Designing a minibinder against a Roseburia glycosyltransferase

How does a small helical protein grip a surface where oily and charged groups lie side by side? Burying hydrocarbon pays, but taking a charge or a backbone carbonyl out of water is costly unless it finds a new partner. Our target, a glycosyltransferase family 2 protein from Roseburia, poses this problem across a patch of helices, strands and loops.

The target sequence, which may be one domain of the protein: MSEKVSVIVSVHNVAPFVAKCIESIGNQEYQNLEIILIDDGSTDNSGEICDVFAKKDNRIRVIHKRNAGVSAARNTGIEACTRDDICFVDGDDYVIPDYVRKLFLLQ

The starting binder, 81 residues long: MSDSELDIRIKFLKRQILELKREMGLSEKAAKNLFIDFAIFRELKSKGNIKKARRLLKYIRIQIQRIMEKFKRKRRKAKKQ

Predicted starting complex, target first:
């Protein structure tokens, strides 16, 4: 029985970083992911970048919402997620290739 | 796990985060994010979403463990100097 993991990404005005963030999550060694990008009212190209990645990878969903901060964005992701385990990644950060595996499967 | 046992566990984990910030150099952003996650946990529990609440608490505990191992590794490298 494989564990399915929801990765919730809070995105707000991080256009210079968000592509690398999304790529690092999509290229995880553990591939059984639901990826939820919460565009928290970005005024730069962050939301458009998220939409481009969602067209390329059917594991990725984008929710565009009014800016209300990280807590509200994480709550929106939690409400949308459907998987057994949950983790958060900030849109201005990126993760190493074995991040999900080390977080949940090697405990 | 009863509500009172869960509250005790949460209080203990929050204390560990504060000690990590004070003594180990955990960033203000990282500490703030963990406390946000505890608040989300309480909302999920109050709305009856026990499965997601339990999974979020698992994530919080694992993150604290990962942070502690990161600082333990950093201390080992420092003593090689």
């Amino acid at each position: 029985m494989s564990e399915k993991v929801s990765v919730i990404v809070s995105v707000h005005n991080v256009a210079p970083f968000v592509a690398k963030c999304i790529e690092s999550i999509g290229n995880q060694e553990y591939q059984n992911l639901e990826i939820i990008l919460i565009d928290d009212g970005s005024t730069d190209n962050s939301g458009e970048i998220c939409d481009v990645f969602a067209k390329k990878d059917n594991r990725i969903r984008v929710i565009h919402k009014r800016n209300a901060g990280v807590s509200a964005a994480r709550n929106t992701g939690i409400e949308a997620c459907t998987r057994d385990d949950i983790c958060f990644v900030d849109g201005d950060d990126y993760v190493i290739p074995d991040y999900v595996r080390k977080l949940f499967l090697l405990q | 796990m009863s509500d009172s046992e869960l509250d005790i566990r949460i209080k203990f984990l929050k204390r560990q985060i504060l000690e990590l910030k004070r003594e180990m150099g955990l960033s203000e952003k990282a500490a703030k994010n963990l406390f946000i996650d505890f608040a989300i946990f309480r909302e999920l529990k109050s709305k009856g979403n026990i499965k997601k609440a339990r999974r979020l608490l698992k994530y919080i505990r694992i993150q604290i463990q990962r942070i502690m191992e990161k600082f333990k590794r950093k201390r080992r490298k420092a003593k090689k100097q």

The binder meets the target with its second and third helices. Each round makes one mutation in the best design so far, which we call the parent. All the structures and binding effects here come from computation rather than measurement.

1. What happens with Tyr59→Asp, in the binder's third helix? The modelled interaction gets far weaker. The tyrosine lies against the target's Cys87, Phe88 and Leu103 and hydrogen-bonds to the backbone of Phe88, whereas the aspartate design has no reliable placement. A short, charged side chain probably can neither cover that nonpolar patch nor reach the backbone.

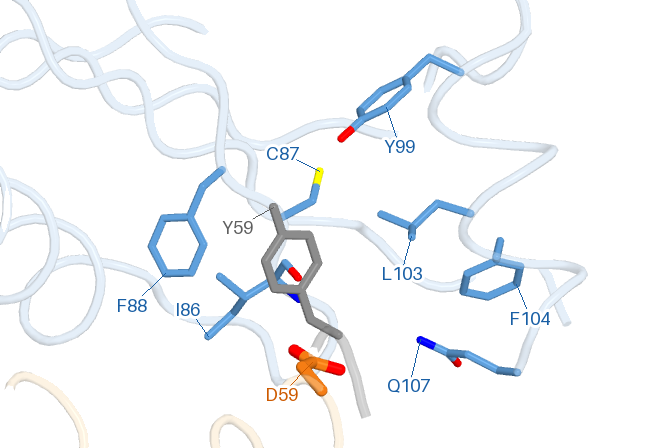
Tyr59→Asp, with the old side chain gray, the new one orange and the target's residues blue, including Cys87, Phe88 and Leu103. Each close-up shows one of several predicted models, with close polar atoms joined by dashes; the text counts only contacts that most of the models share.

2. What about Leu44→Ile, an exchange of isomers in the second helix? It is predicted to weaken binding. Leucine rests on the target's Ile78, and with isoleucine the docking becomes uncertain. Isoleucine branches right beside the backbone, which may spoil the fit despite its equally oily character.

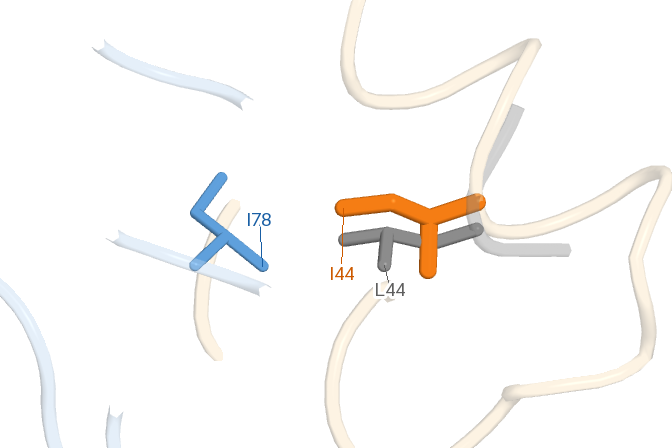
Leu44→Ile beside the target's Ile78.

3. How does Leu56→His fare in the third helix? Predicted binding falls sharply. Leucine touches the target's Phe88, while histidine yields no dependable arrangement of the complex. A flat, partly polar ring seems a poor substitute for a compact aliphatic group here.

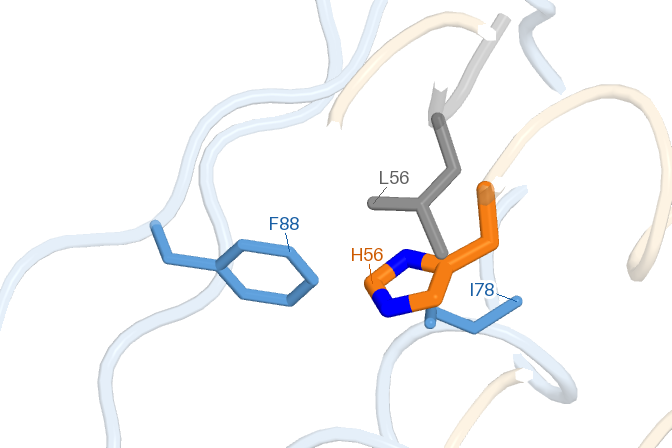
Leu56→His with the target's Ile78 and Phe88.

4. Further along that helix, what does Ile62→Met do? The modelled interaction gets stronger, and this design becomes the parent. Isoleucine sits against the target's Leu103, and methionine only grazes Leu103 and Gln107. Its flexible chain may settle more easily, but such light contacts do not really explain the gain.

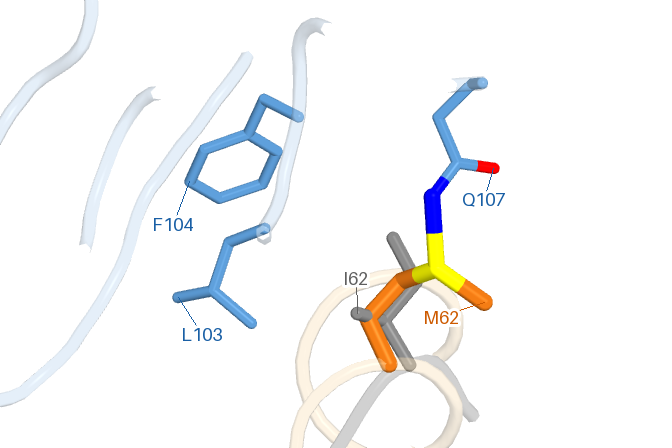
Ile62→Met near the target's Leu103, Phe104 and Gln107.

5. Does it matter which positive residue we use, as in Arg55→Lys? Here it does: the mutation is predicted to strengthen binding, and we carry it forward. Arginine leans on the target's Asp84 and forms a salt bridge with Asp85. Lysine gives up the bridge, keeps Asp84, and adds contact with Ile86 and a hydrogen bond to the backbone of Arg83.

The neighbours shift too. The binder's Lys52 gains contact with the target's Ile78 and a hydrogen bond to the Glu79 backbone, the binder's Gln63 meets the target's Leu103, and the binder's Lys51 leaves the target's Asp84. Perhaps shedding arginine's broad head lets the helix seat better.

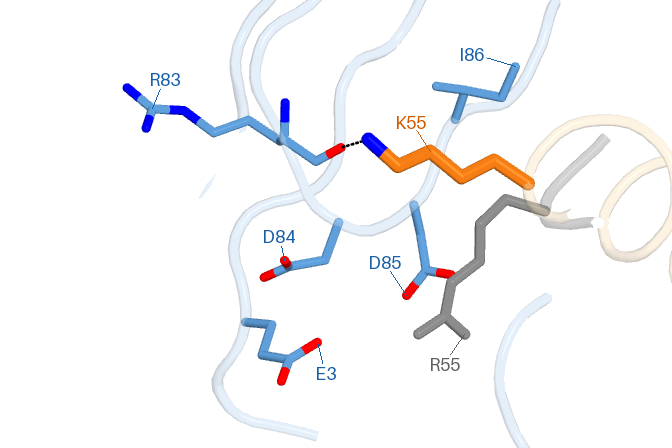
Arg55→Lys with the target's Arg83, Asp84, Asp85 and Ile86.

6. Next door, what comes of Leu56→Phe? The modelled interaction becomes much weaker. In the parent, this leucine nestles against the target's Ile86 and Phe88, but the phenylalanine design cannot be placed with confidence. Since histidine also fares badly, polarity is unlikely to be the whole story, and the space probably cannot take a rigid ring.

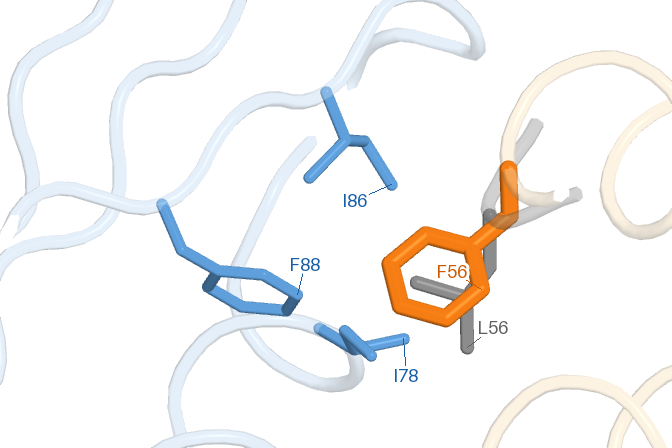
Leu56→Phe among the target's Ile78, Ile86 and Phe88.

7. What if we remove a third-helix charge with Arg66→Met? Binding is predicted to weaken. Both side chains lie against the target's Tyr99 and Leu103, although the binder's Gln63 loses touch with Leu103. Methionine may lack something that arginine's flat, polar head offers beside an aromatic ring, but the contacts leave the cause open.

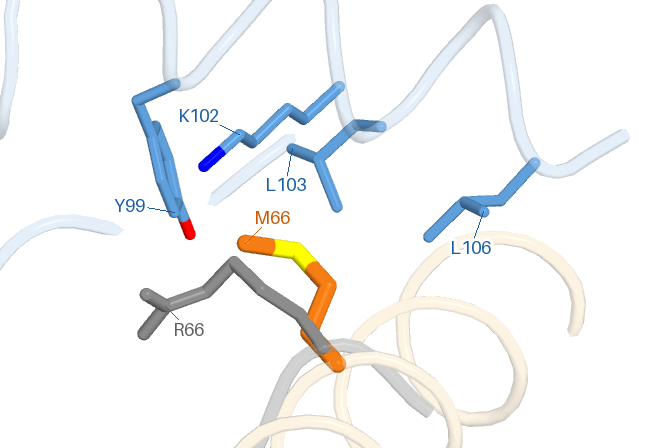
Arg66→Met near the target's Tyr99, Lys102 and Leu103.

8. And Lys58→Arg, which keeps the charge in the same helix? The result is a weaker modelled interaction. Either residue forms a salt bridge with the target's Asp85, and the visible difference is again that the binder's Gln63 parts from the target's Leu103. The bulkier head may nudge the helix, though that is a tentative reading.

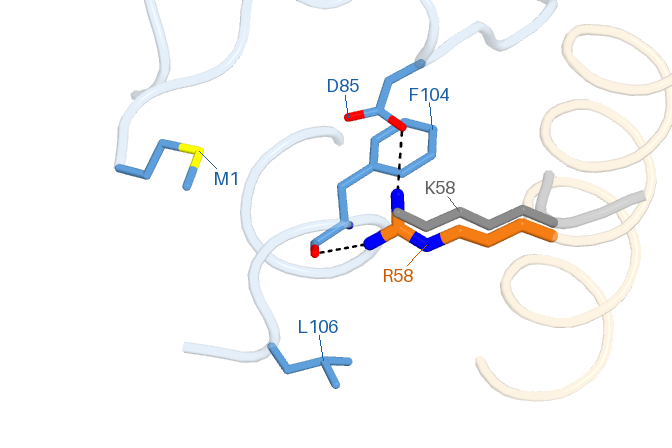
Lys58→Arg with the target's Asp85 and Phe104.

9. Earlier in the third helix, what follows from Lys52→Leu? This mutation is predicted to weaken binding greatly. Lysine lays its chain on the target's Ile78 and hydrogen-bonds to the backbone of Ile78 and Glu79. Leucine keeps the nonpolar contact but loses both bonds. Carbonyls near the end of a helix welcome a positive hydrogen-bond donor, so the lysine's tip is probably what matters.

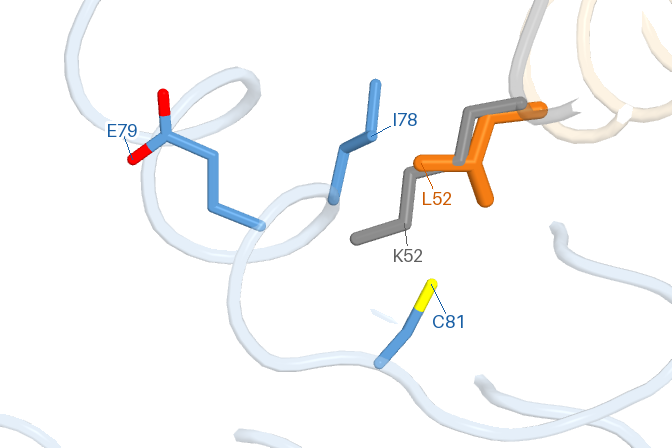
Lys52→Leu beside the target's Ile78, Glu79 and Cys81.

10. Suppose we try Arg66→Tyr? The modelled interaction strengthens, giving us a new parent. Arginine touches the target's Tyr99 and Leu103, while tyrosine touches Tyr99 and Lys102. Elsewhere, the backbone of the binder's Asn33 gains a hydrogen bond to the target's Arg74. The binder's Gln63 leaves the target's Leu103 here too, so that loss need not be costly. Taken with methionine, the result suggests that this spot favors a flat group with a polar edge.

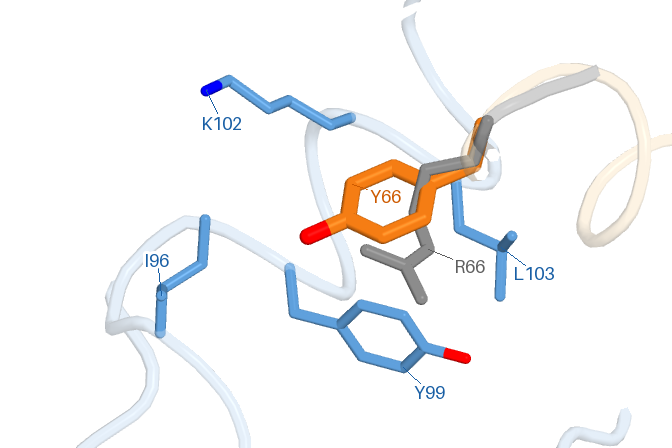
Arg66→Tyr with the target's Tyr99, Lys102 and Leu103.

11. Back in the second helix, what does Leu44→Tyr bring? Predicted binding stays about the same, so the parent keeps leucine. Tyrosine preserves the contact with the target's Ile78 and adds hydrogen bonds to Asn75 and Glu79. However, the binder's Asn33 loses its backbone bond to the target's Arg74, and the binder's Lys52 loses its bond to the target's Ile78. Gains and losses may cancel. Tyrosine, like leucine, branches further out than isoleucine, which could be why it is tolerated.

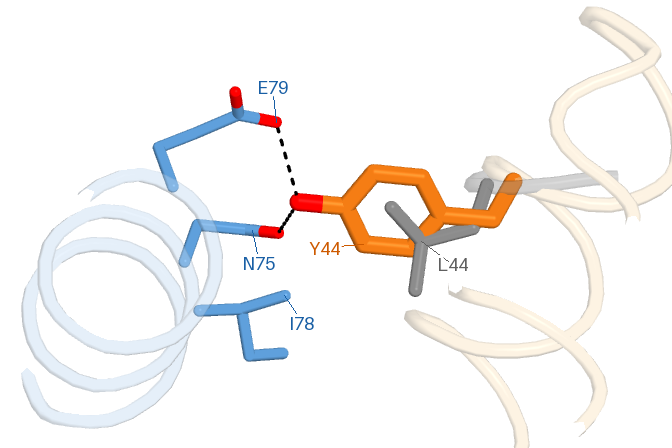
Leu44→Tyr with the target's Asn75, Ile78 and Glu79.

12. One turn away, how does Ile40→Leu compare? The modelled interaction is essentially unchanged, and the parent stands. Both isomers rest on the target's Asn75, and a new contact between the binder's Tyr66 and the target's Leu103 brings no evident benefit. Branching appears to matter less here than at binder position 44.

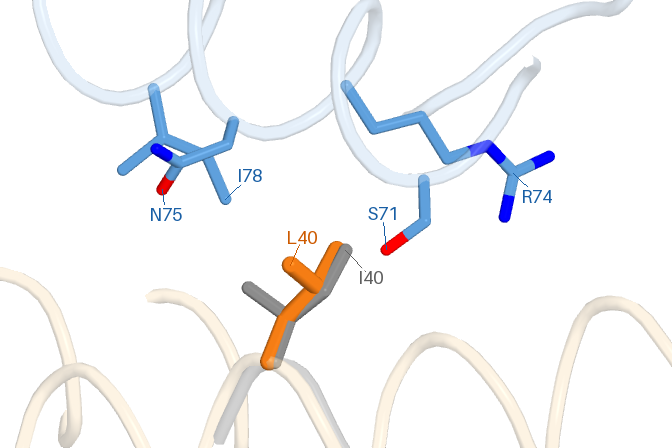
Ile40→Leu near the target's Arg74, Asn75 and Ile78.

13. What happens when Asn33→Ser shortens a polar side chain in the second helix? Predicted binding holds level, and we retain asparagine. It lies against the target's Arg74 and hydrogen-bonds to Asp90, whereas serine's side chain hydrogen-bonds to Arg74 instead. The backbone bond to Arg74 survives, though the binder's Ile40 slips off the target's Asn75. One polar link seems to stand in for another.

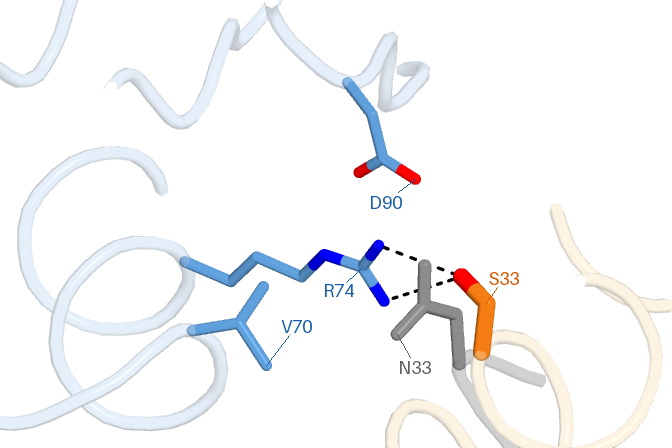
Asn33→Ser with the target's Val70, Arg74 and Asp90.

14. Far along the third helix, what is the effect of Lys70→Met? There is no appreciable change in predicted binding, and the mutation is set aside. Neither side chain makes lasting contact with the target, so the added hydrocarbon presumably has nothing to cover.

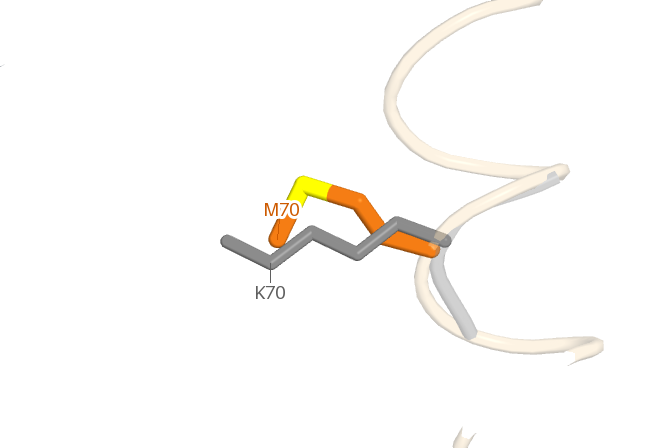
Lys70→Met, with no target residue near enough to be drawn.

15. What about Lys55→Leu? The modelled interaction remains about as strong, and lysine stays. Leucine keeps the contact with the target's Ile86 but drops Asp84 and the backbone bond to Arg83, while the binder's Lys52 picks up a bond to the backbone of the target's Cys81. A charge thus seems optional here. Lysine and leucine both reach Ile86, which may be their advantage over arginine.

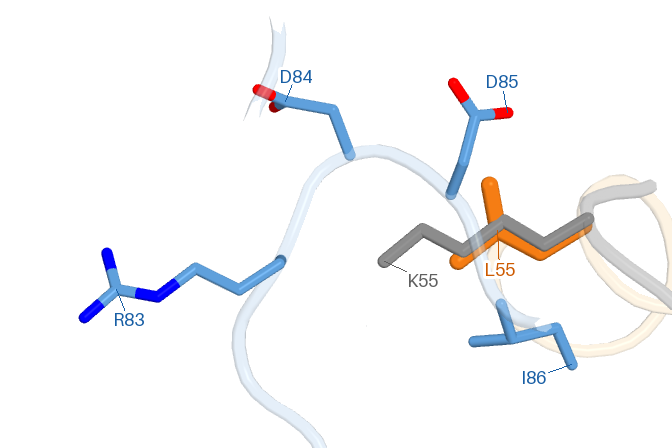
Lys55→Leu with the target's Arg83, Asp84 and Ile86.

16. How does the third helix take Gln65→Ile? Predicted binding hardly moves, leaving the parent as it is. Neither residue engages the target consistently, which probably explains why trading a polar group for an oily one makes so little difference.

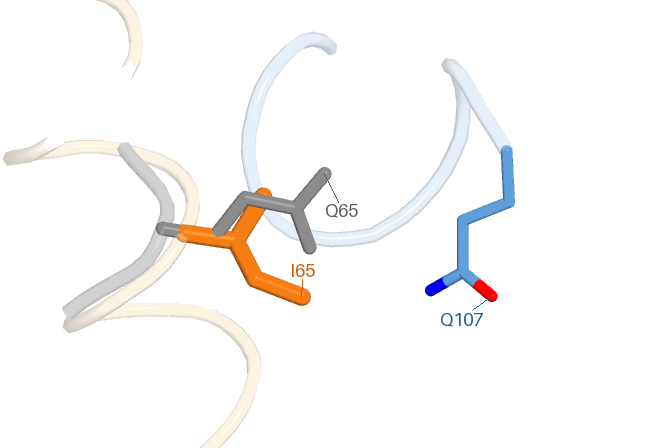
Gln65→Ile near the target's Gln107.

17. What does a charge reversal, Asp37→Lys, do in the second helix? It is predicted to weaken binding severely. Aspartate forms a salt bridge with the target's Arg74 and touches Phe88, while the lysine design finds no trustworthy binding position. The likely cause is that an attractive pair gives way to two positive charges facing each other.

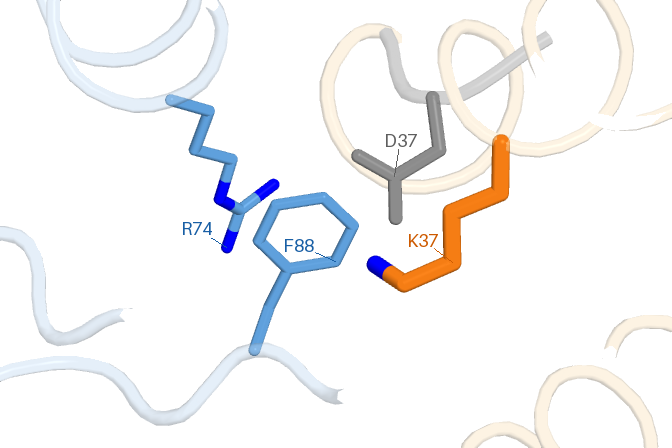
Asp37→Lys with the target's Arg74 and Phe88.

The best design overall is the parent from round 10, carrying Arg55→Lys/Ile62→Met/Arg66→Tyr. Its interface is modelled with confidence, and it is predicted to bind far more strongly than the starting design.

Its sequence: MSDSELDIRIKFLKRQILELKREMGLSEKAAKNLFIDFAIFRELKSKGNIKKARKLLKYIRMQIQYIMEKFKRKRRKAKKQ

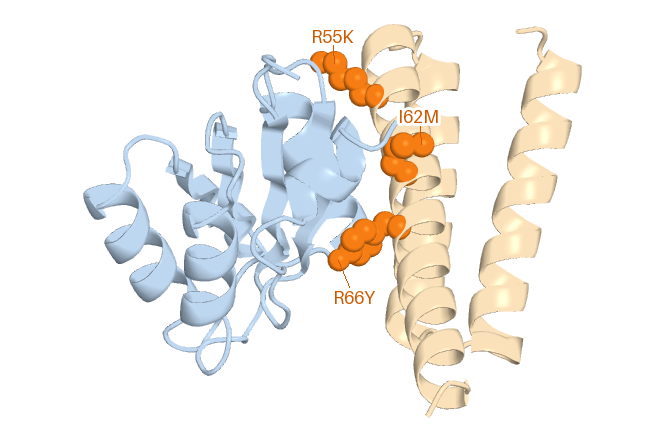
The final complex, with the target pale blue, the binder pale orange and the side chains that differ from the start shown as orange spheres.

So what does this target want? The predictions favor a snug nonpolar centre, with the binder's Leu56 against the target's Ile86 and Phe88, and the binder's Tyr59 spanning that strand and Leu103 while bonding to the backbone. They also favor two charged anchors on the binder: Asp37 paired with the target's Arg74, and Lys52 bonded to the backbone of the target's Ile78 and Glu79.

Around these, the models prefer methionine at binder position 62, tyrosine at 66, lysine at 58, lysine or leucine at 55, and leucine or tyrosine at 44. Binder positions 33, 40, 65 and 70 tolerate the single alternatives tried. The predictions argue most strongly against a ring at 56, aspartate at 59, a positive charge at 37 and a purely oily side chain at 52. They also disfavor isoleucine at 44, methionine at 66 and arginine at 55 or 58, so even a substitution that looks conservative deserves a check.